The binder covers a largely helical surface of a Bacillaceae tRNA methyltransferase, where aliphatic and aromatic side chains lie among lysines and glutamines. The sequence shown may be just one domain of the enzyme.

Target: MNLIKQIVNKKLNHISTKELLKYSKDYEVPITTEQADQIVLLMKGKNINIYDNGERLELLKKIAKVTSPTTAQQVNTLFQQLLK

Starting nanobody: QVQLVESGGGLVQAGGSLRLSCAASGLTGDNFLIAWFRRAPGKEREFVAAIRWRSGDLYYADSVKGRFTISRDHAKNTVSLQMNSLRPEDTAVYYCAAIEFKSDFLLSLSGYKIYWGQGTRVTVSA

Structure prediction before any mutation:
Amino acid sequence: MNLIKQIVNKKLNHISTKELLKYSKDYEVPITTEQADQIVLLMKGKNINIYDNGERLELLKKIAKVTSPTTAQQVNTLFQQLLK
Amino acid sequence: QVQLVESGGGLVQAGGSLRLSCAASGLTGDNFLIAWFRRAPGKEREFVAAIRWRSGDLYYADSVKGRFTISRDHAKNTVSLQMNSLRPEDTAVYYCAAIEFKSDFLLSLSGYKIYWGQGTRVTVSA
Repeated sequence: MNLIKQIVNKKLNHISTKELLKYSKDYEVPITTEQADQIVLLMKGKNINIYDNGERLELLKKIAKVTSPTTAQQVNTLFQQLLK
Repeated sequence: QVQLVESGGGLVQAGGSLRLSCAASGLTGDNFLIAWFRRAPGKEREFVAAIRWRSGDLYYADSVKGRFTISRDHAKNTVSLQMNSLRPEDTAVYYCAAIEFKSDFLLSLSGYKIYWGQGTRVTVSA
């Protein structure tokens, strides 16, 4: 796994609600503070490899369940920016 | 201006150890990651290890985990790569790189600049 991918994965593993809200604003993916809290709980400490299609899809399914399918699709848009 | 000077390359037998050093100057600001890359003959340059200059966060390629250790010394402005249990496939020119990110914290792949050293040669004989 290349260096940039490791930086992204490590950042996601330690992400805070405040940081997630900042990124959601910067990339125009609107989420509420409550939604950000729930997403952080699904990600923090889980060592998710966002560049693995199976792990990413599983995470998105969990996000949809605790927020909504619309919110999960919006988060997927953010993930697609990170995958570029 | 950022300047990077590698040292410590040489010849070593398989199973041996070698320590590379990178003297880094001109690291202005807080958003630097110092990395080692290597290029084996006929291959593309590949990532080896990196350390976040300020925080000390560590990054390793899978092929070197458990064998290589990257460290920094703020007083000497150096980054070192301790290479243990060397194998012939570790033979390469090793480059120090400084990666400067434009933002304080990084999800943007388009917001960085890379400065390269000239390289130091490591040869691992069977």

All structures and effects on binding are computed by a model, and none is measured. Each step makes one or two replacements in the running best, within the nanobody's binding loops, CDR1, CDR2 and CDR3.

## Step 1

How does the starting design respond to Y59R/F105Y, in CDR2 and CDR3?

Prediction: It comes out behind. One ring gives way to a positive charge and another gains a hydroxyl, but neither design can be placed reliably on the target, so contacts cannot explain why.

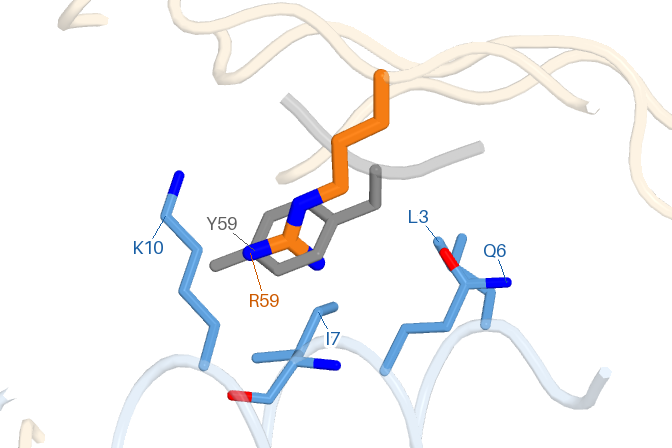
Y59R near target L3, Q6, I7 and K10, with the old side chain gray, the new one orange and target residues blue. Each close-up shows one of several predicted models, with close polar atoms joined by dashes; the text counts only contacts that most of the models share.

## Step 2

What does L107W do in CDR3?

Prediction: It comes out about level, and the starting design stays. The binding geometry is uncertain with either leucine or the larger tryptophan.

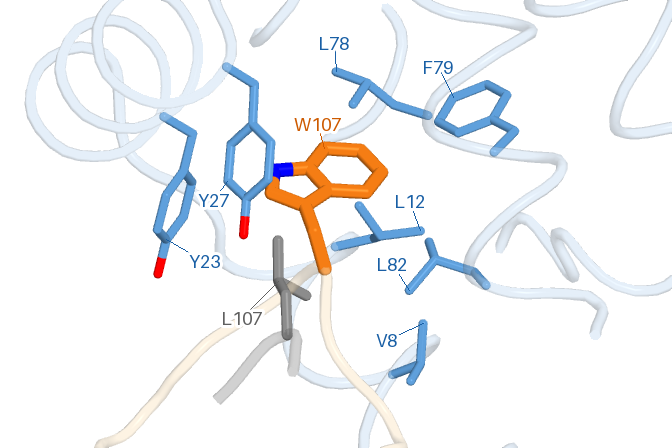
L107W near target Y23, Y27, L78 and L82.

## Step 3

How does the CDR3 pair L107V/Y112F fare?

Prediction: Little changes, and neither replacement is kept. Shortening one side chain and removing the other's hydroxyl still leaves the binder's placement unresolved.

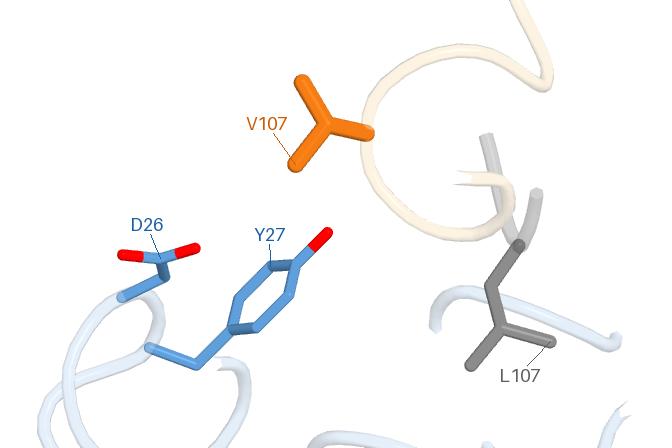
L107V near target D26 and Y27, with the old binder laid onto the new pose.

## Step 4

What follows from L33H/S108R, in CDR1 and CDR3?

Prediction: The pair comes out ahead and becomes the running best. The binder now has a credible pose, with H33 resting against target I7, while R108 finds no lasting partner. Histidine may help seat the binder, but the two effects cannot be separated.

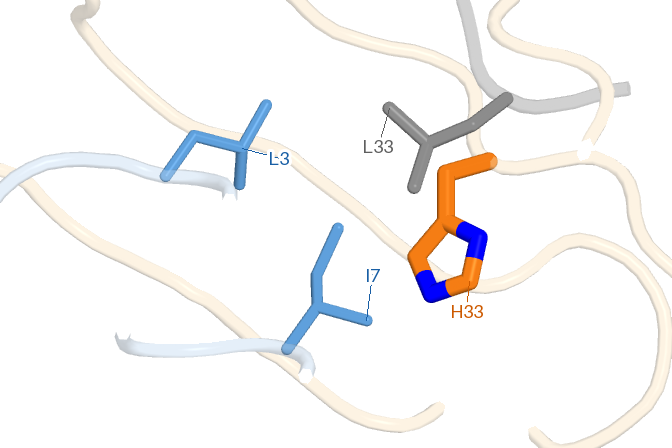
L33H near target L3 and I7.

## Step 5

Where does F105D/L107F, in CDR3, leave the design?

Prediction: It comes out far ahead, and both replacements carry forward. Binder F105 lay against target I7, whereas D105 meets target Y23 and Y27 and hydrogen-bonds to the latter. Binder L107 touched target Y27 and bonded to it through the backbone; F107 gives up that bond but reaches target Y23, Y27, L78 and L82.

Binder D104 and L106 gain backbone hydrogen bonds to target K11 and Y23, respectively, while L58 loses its bond to target K10. A carboxylate suits a tyrosine hydroxyl and a phenyl ring suits a nonpolar patch, so both may contribute.

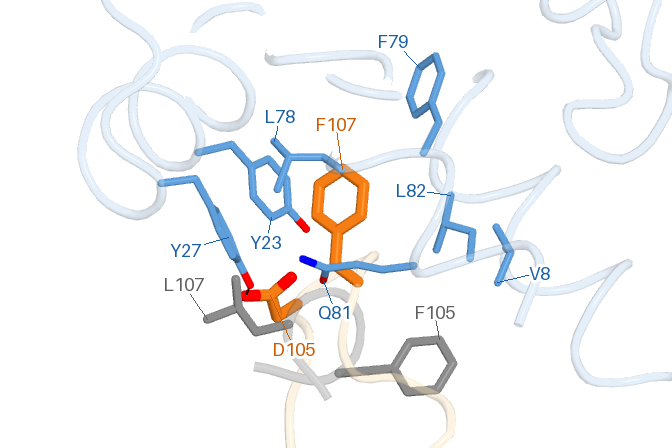
F105D/L107F near target Y23, Y27, L78, F79 and L82.

## Step 6

What happens when F107L returns leucine to this CDR3 position?

Prediction: The design falls behind, so F107 stays. Leucine retains target Y27, L78 and L82, but both it and binder D105 lose touch with target Y23. This lone replacement suggests that the ring spans the patch better than a smaller aliphatic group.

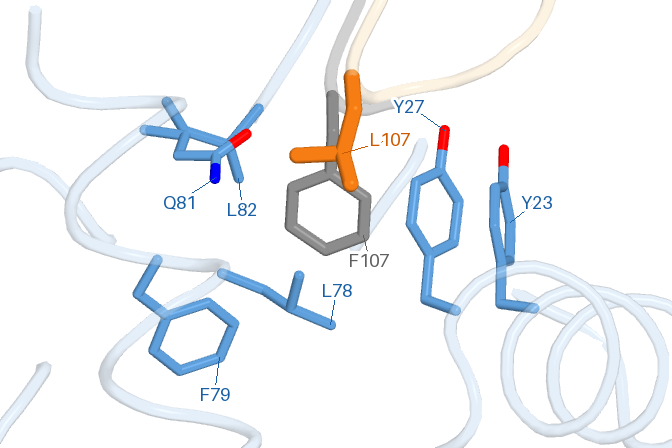
F107L near target Y23, Y27, L78 and L82.

## Step 7

How does L106M, next door in CDR3, compare?

Prediction: It moves far ahead, giving a new running best. Like leucine, methionine sits against target K11, L12 and Y23 and keeps the backbone hydrogen bond to that tyrosine. Binder positions 106 and 109 both leave target V8, and L58 regains its backbone bond to target K10. The flexible, unbranched chain may let the loops settle more comfortably.

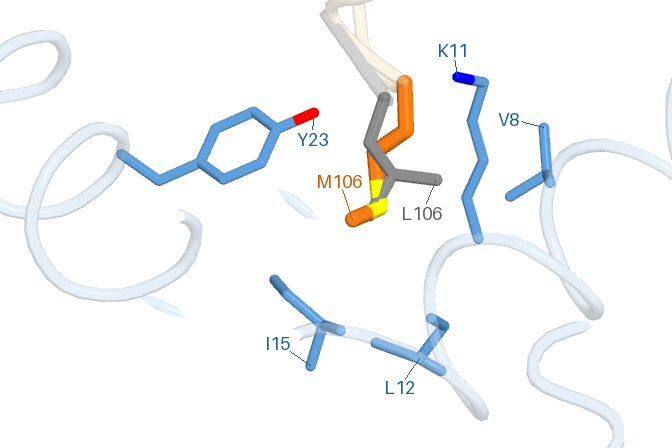
L106M near target V8, K11, L12, I15 and Y23.

## Step 8

What is the effect of I99M/D105T in CDR3?

Prediction: The pair comes out far behind and is dropped. Binder M99 leans on target L3, which I99 only grazed, but T105 loses aspartate's contacts with target Y23 and Y27, including the hydrogen bond. Binder F101 also leaves target I4 and I7. These losses probably outweigh the gain, though either replacement could be responsible.

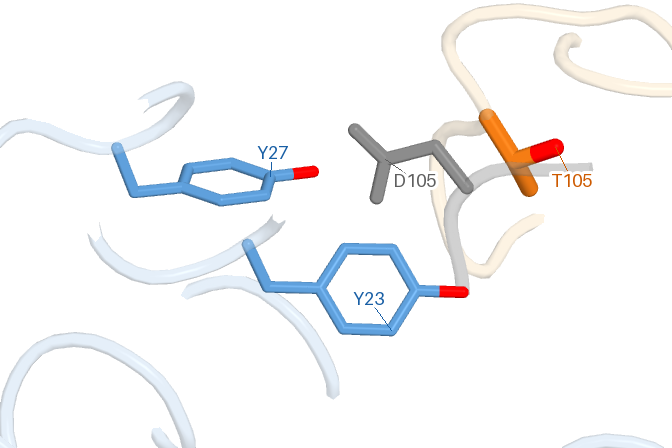
D105T near target Y23 and Y27.

## Step 9

How does CDR2 take R52L/Y59F?

Prediction: This variant lands far behind. Binder L52 removes a positive charge near target K11 and touches target I7, which looks favorable. However, F59 keeps target Q6, I7 and K10 while losing L3, and binder Y60 loses its backbone hydrogen bond to target Q6. The tyrosine hydroxyl may help position this stretch, but its role is not isolated.

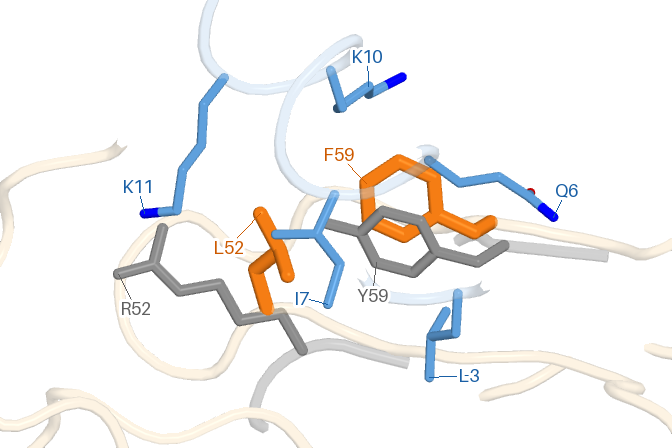
R52L/Y59F near target L3, Q6, I7, K10 and K11.

## Step 10

What about A50L/Y59L, also in CDR2?

Prediction: It trails the running best by a wide margin. Binder position 50 switches from target L3 to I7. Binder L59 touches only target K10 and K11, where tyrosine stretched across L3, Q6, I7 and K10. Contacts from binder H33, D57 and Y60 also disappear, suggesting that the redistributed bulk fits this helix poorly.

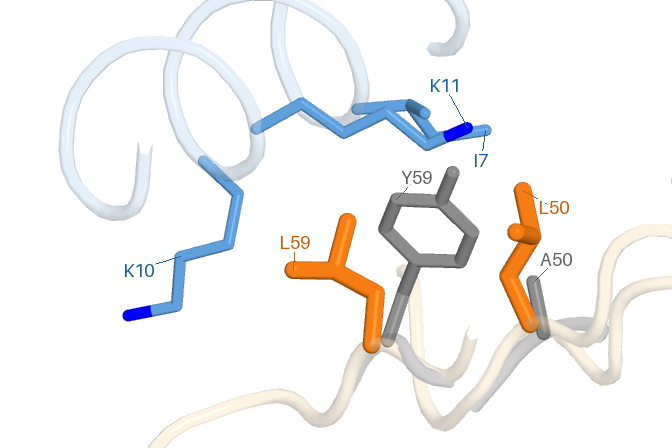
A50L/Y59L near target I7, K10 and K11, with the old binder laid onto the new pose.

## Step 11

What comes of adding a hydroxyl in CDR3 with F107Y?

Prediction: The design comes out far behind. In the running best, F107 touches target Y23, Y27, L78, F79 and L82. Tyrosine loses target L78 and F79 and picks up K22, while binder D105 loses its hydrogen bond to target Y27. The nonpolar patch probably accommodates a hydroxyl poorly.

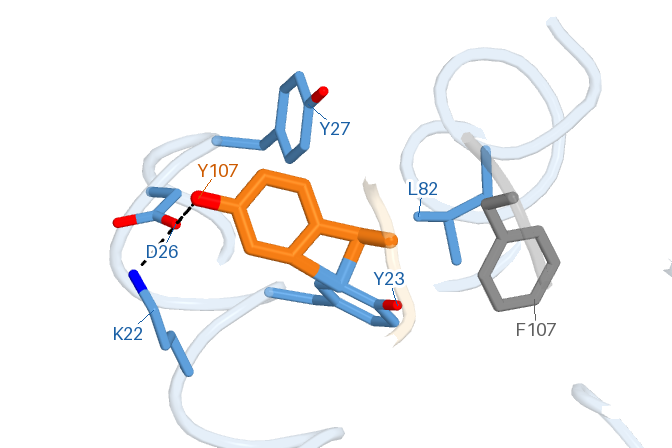
F107Y near target K22, Y23, Y27 and L82, with the old binder laid onto the new pose.

## Step 12

Where does H33F/Y112H, in CDR1 and CDR3, finish?

Prediction: It finishes behind. Binder F33 meets target I7 as histidine did, but H112 does not maintain tyrosine's contact with target I4. The smaller, more polar ring may cover isoleucine less well, although F33 could share the blame.

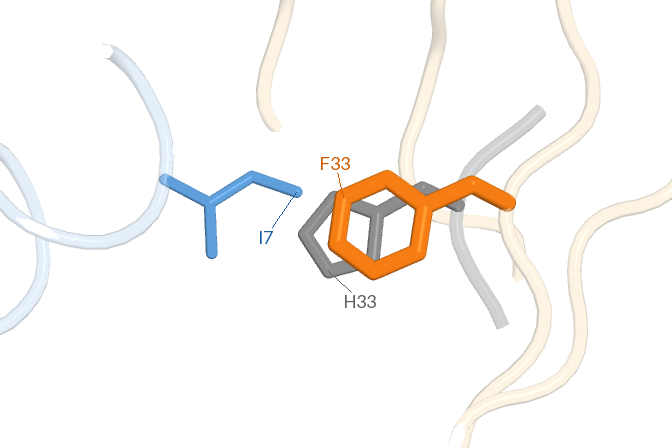
H33F near target I7.

## Step 13

What does the CDR3 combination D105S/F107L bring?

Prediction: It falls far behind. Binder S105 loses aspartate's hold on target Y23 and Y27, and L107 gives up target Y27, L78 and F79 while gaining K11. Backbone bonds from binder Y60 and D104 also go. F107L alone cost less, hinting that aspartate matters, though that comparison preceded L106M.

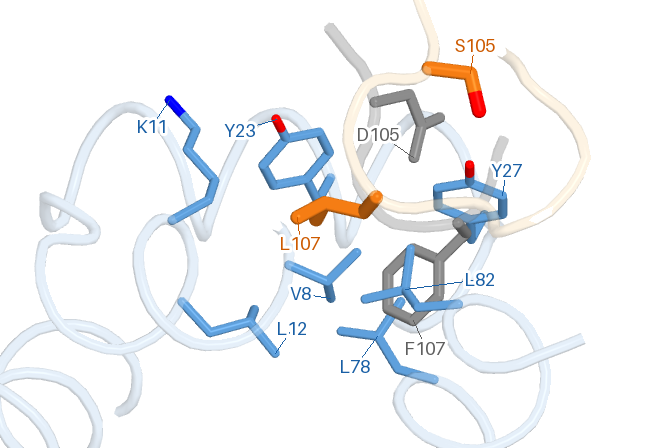
D105S/F107L near target K11, Y23, Y27, L78 and L82.

## Step 14

How does a larger CDR2 ring, Y59W, perform?

Prediction: Tryptophan comes out far behind. It covers target L3, Q6, I7 and K10 as tyrosine did and adds a hydrogen bond to the target backbone at Q6. Binder Y60 loses its own bond to that residue, perhaps displaced by the bulk, but the contacts do not fully explain so large a drop.

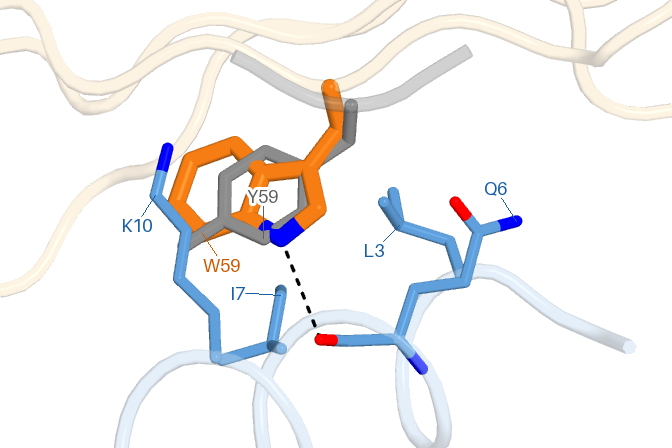
Y59W near target L3, Q6, I7 and K10.

## Step 15

What does F101P do to CDR3?

Prediction: It puts the design far behind. Phenylalanine covered target I4 and I7, whereas proline has no stable contact. The binder shifts, losing the backbone bonds from its Y60 and D104. Both the missing aromatic surface and proline's constrained backbone may contribute.

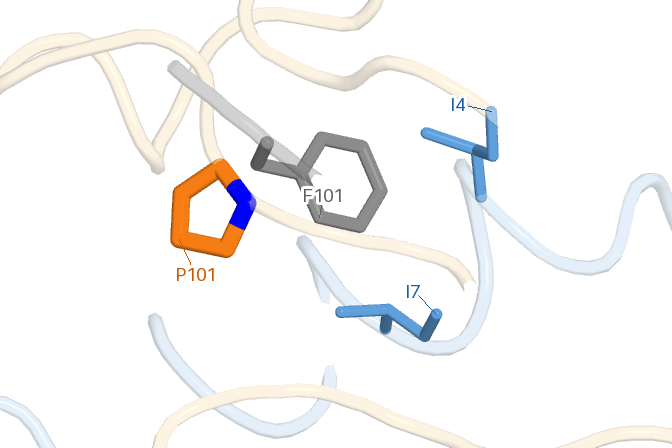
F101P near target I4 and I7.

## Step 16

How does F107R/Y112A, both in CDR3, turn out?

Prediction: It ends up far behind. Binder F107 covered the patch around target L78 and Y112 touched target I4, but the variant has no dependable pose. A charge facing nonpolar surface and the loss of both rings are plausible causes.

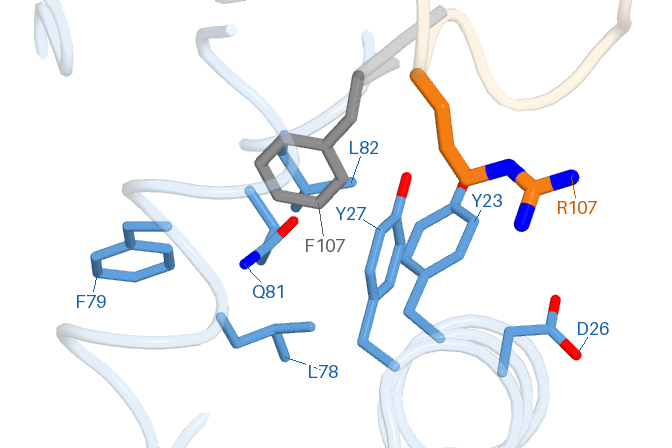
F107R near target Y23, Y27, L78, F79 and L82.

## Step 17

What results from R108H in CDR3?

Prediction: Histidine comes out far behind. Arginine only brushed target Y27, while histidine lies against it and forms a hydrogen bond, and binder M106 gains target L82. These added contacts do not explain the outcome.

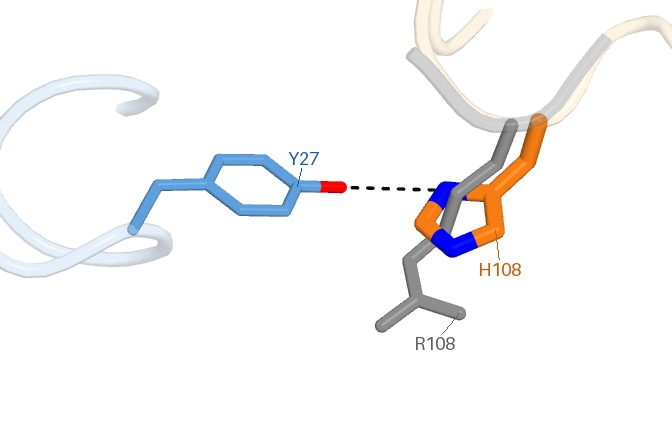
R108H near target Y27.

## The resulting design

The overall best comes from step 7. It carries L33H/F105D/L106M/L107F/S108R and comes out far ahead of the start in the prediction, with a confidently modelled interface.

Final nanobody: QVQLVESGGGLVQAGGSLRLSCAASGLTGDNFHIAWFRRAPGKEREFVAAIRWRSGDLYYADSVKGRFTISRDHAKNTVSLQMNSLRPEDTAVYYCAAIEFKSDDMFRLSGYKIYWGQGTRVTVSA

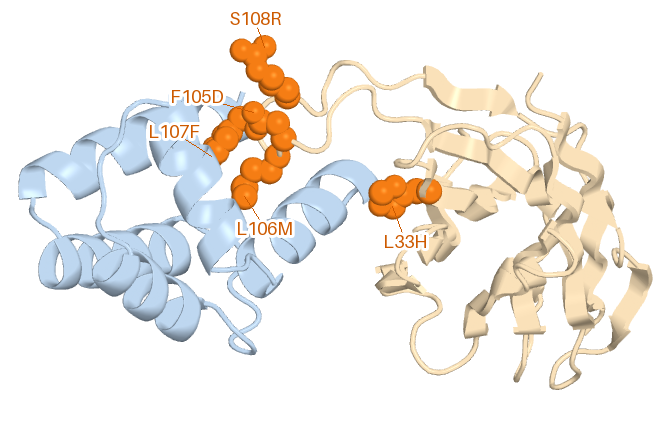
The final complex, with the target pale blue, the binder pale orange and side chains that differ from the start as orange spheres.

## What this target wants

In CDR3, the predictions favor phenylalanine at 107 for the patch of target Y23, Y27, L78, F79 and L82, and flexible methionine at 106 against target K11, L12 and Y23. Single replacements support both. Aspartate at 105, hydrogen-bonded to target Y27, is supported only by paired replacements.

Along the target helix from L3 to K11, they favor binder Y59 and F101 as aromatic cover and, less certainly, H33, A50 and Y112. Backbone hydrogen bonds from binder L58, Y60 and D104 accompany this packing, as does a salt bridge from D104 to target K11.

The predictions argue against leucine or polar groups at binder position 107, tryptophan at 59, proline at 101 and histidine in place of R108. An added hydrogen bond or a removed charge repulsion does not by itself ensure better predicted binding.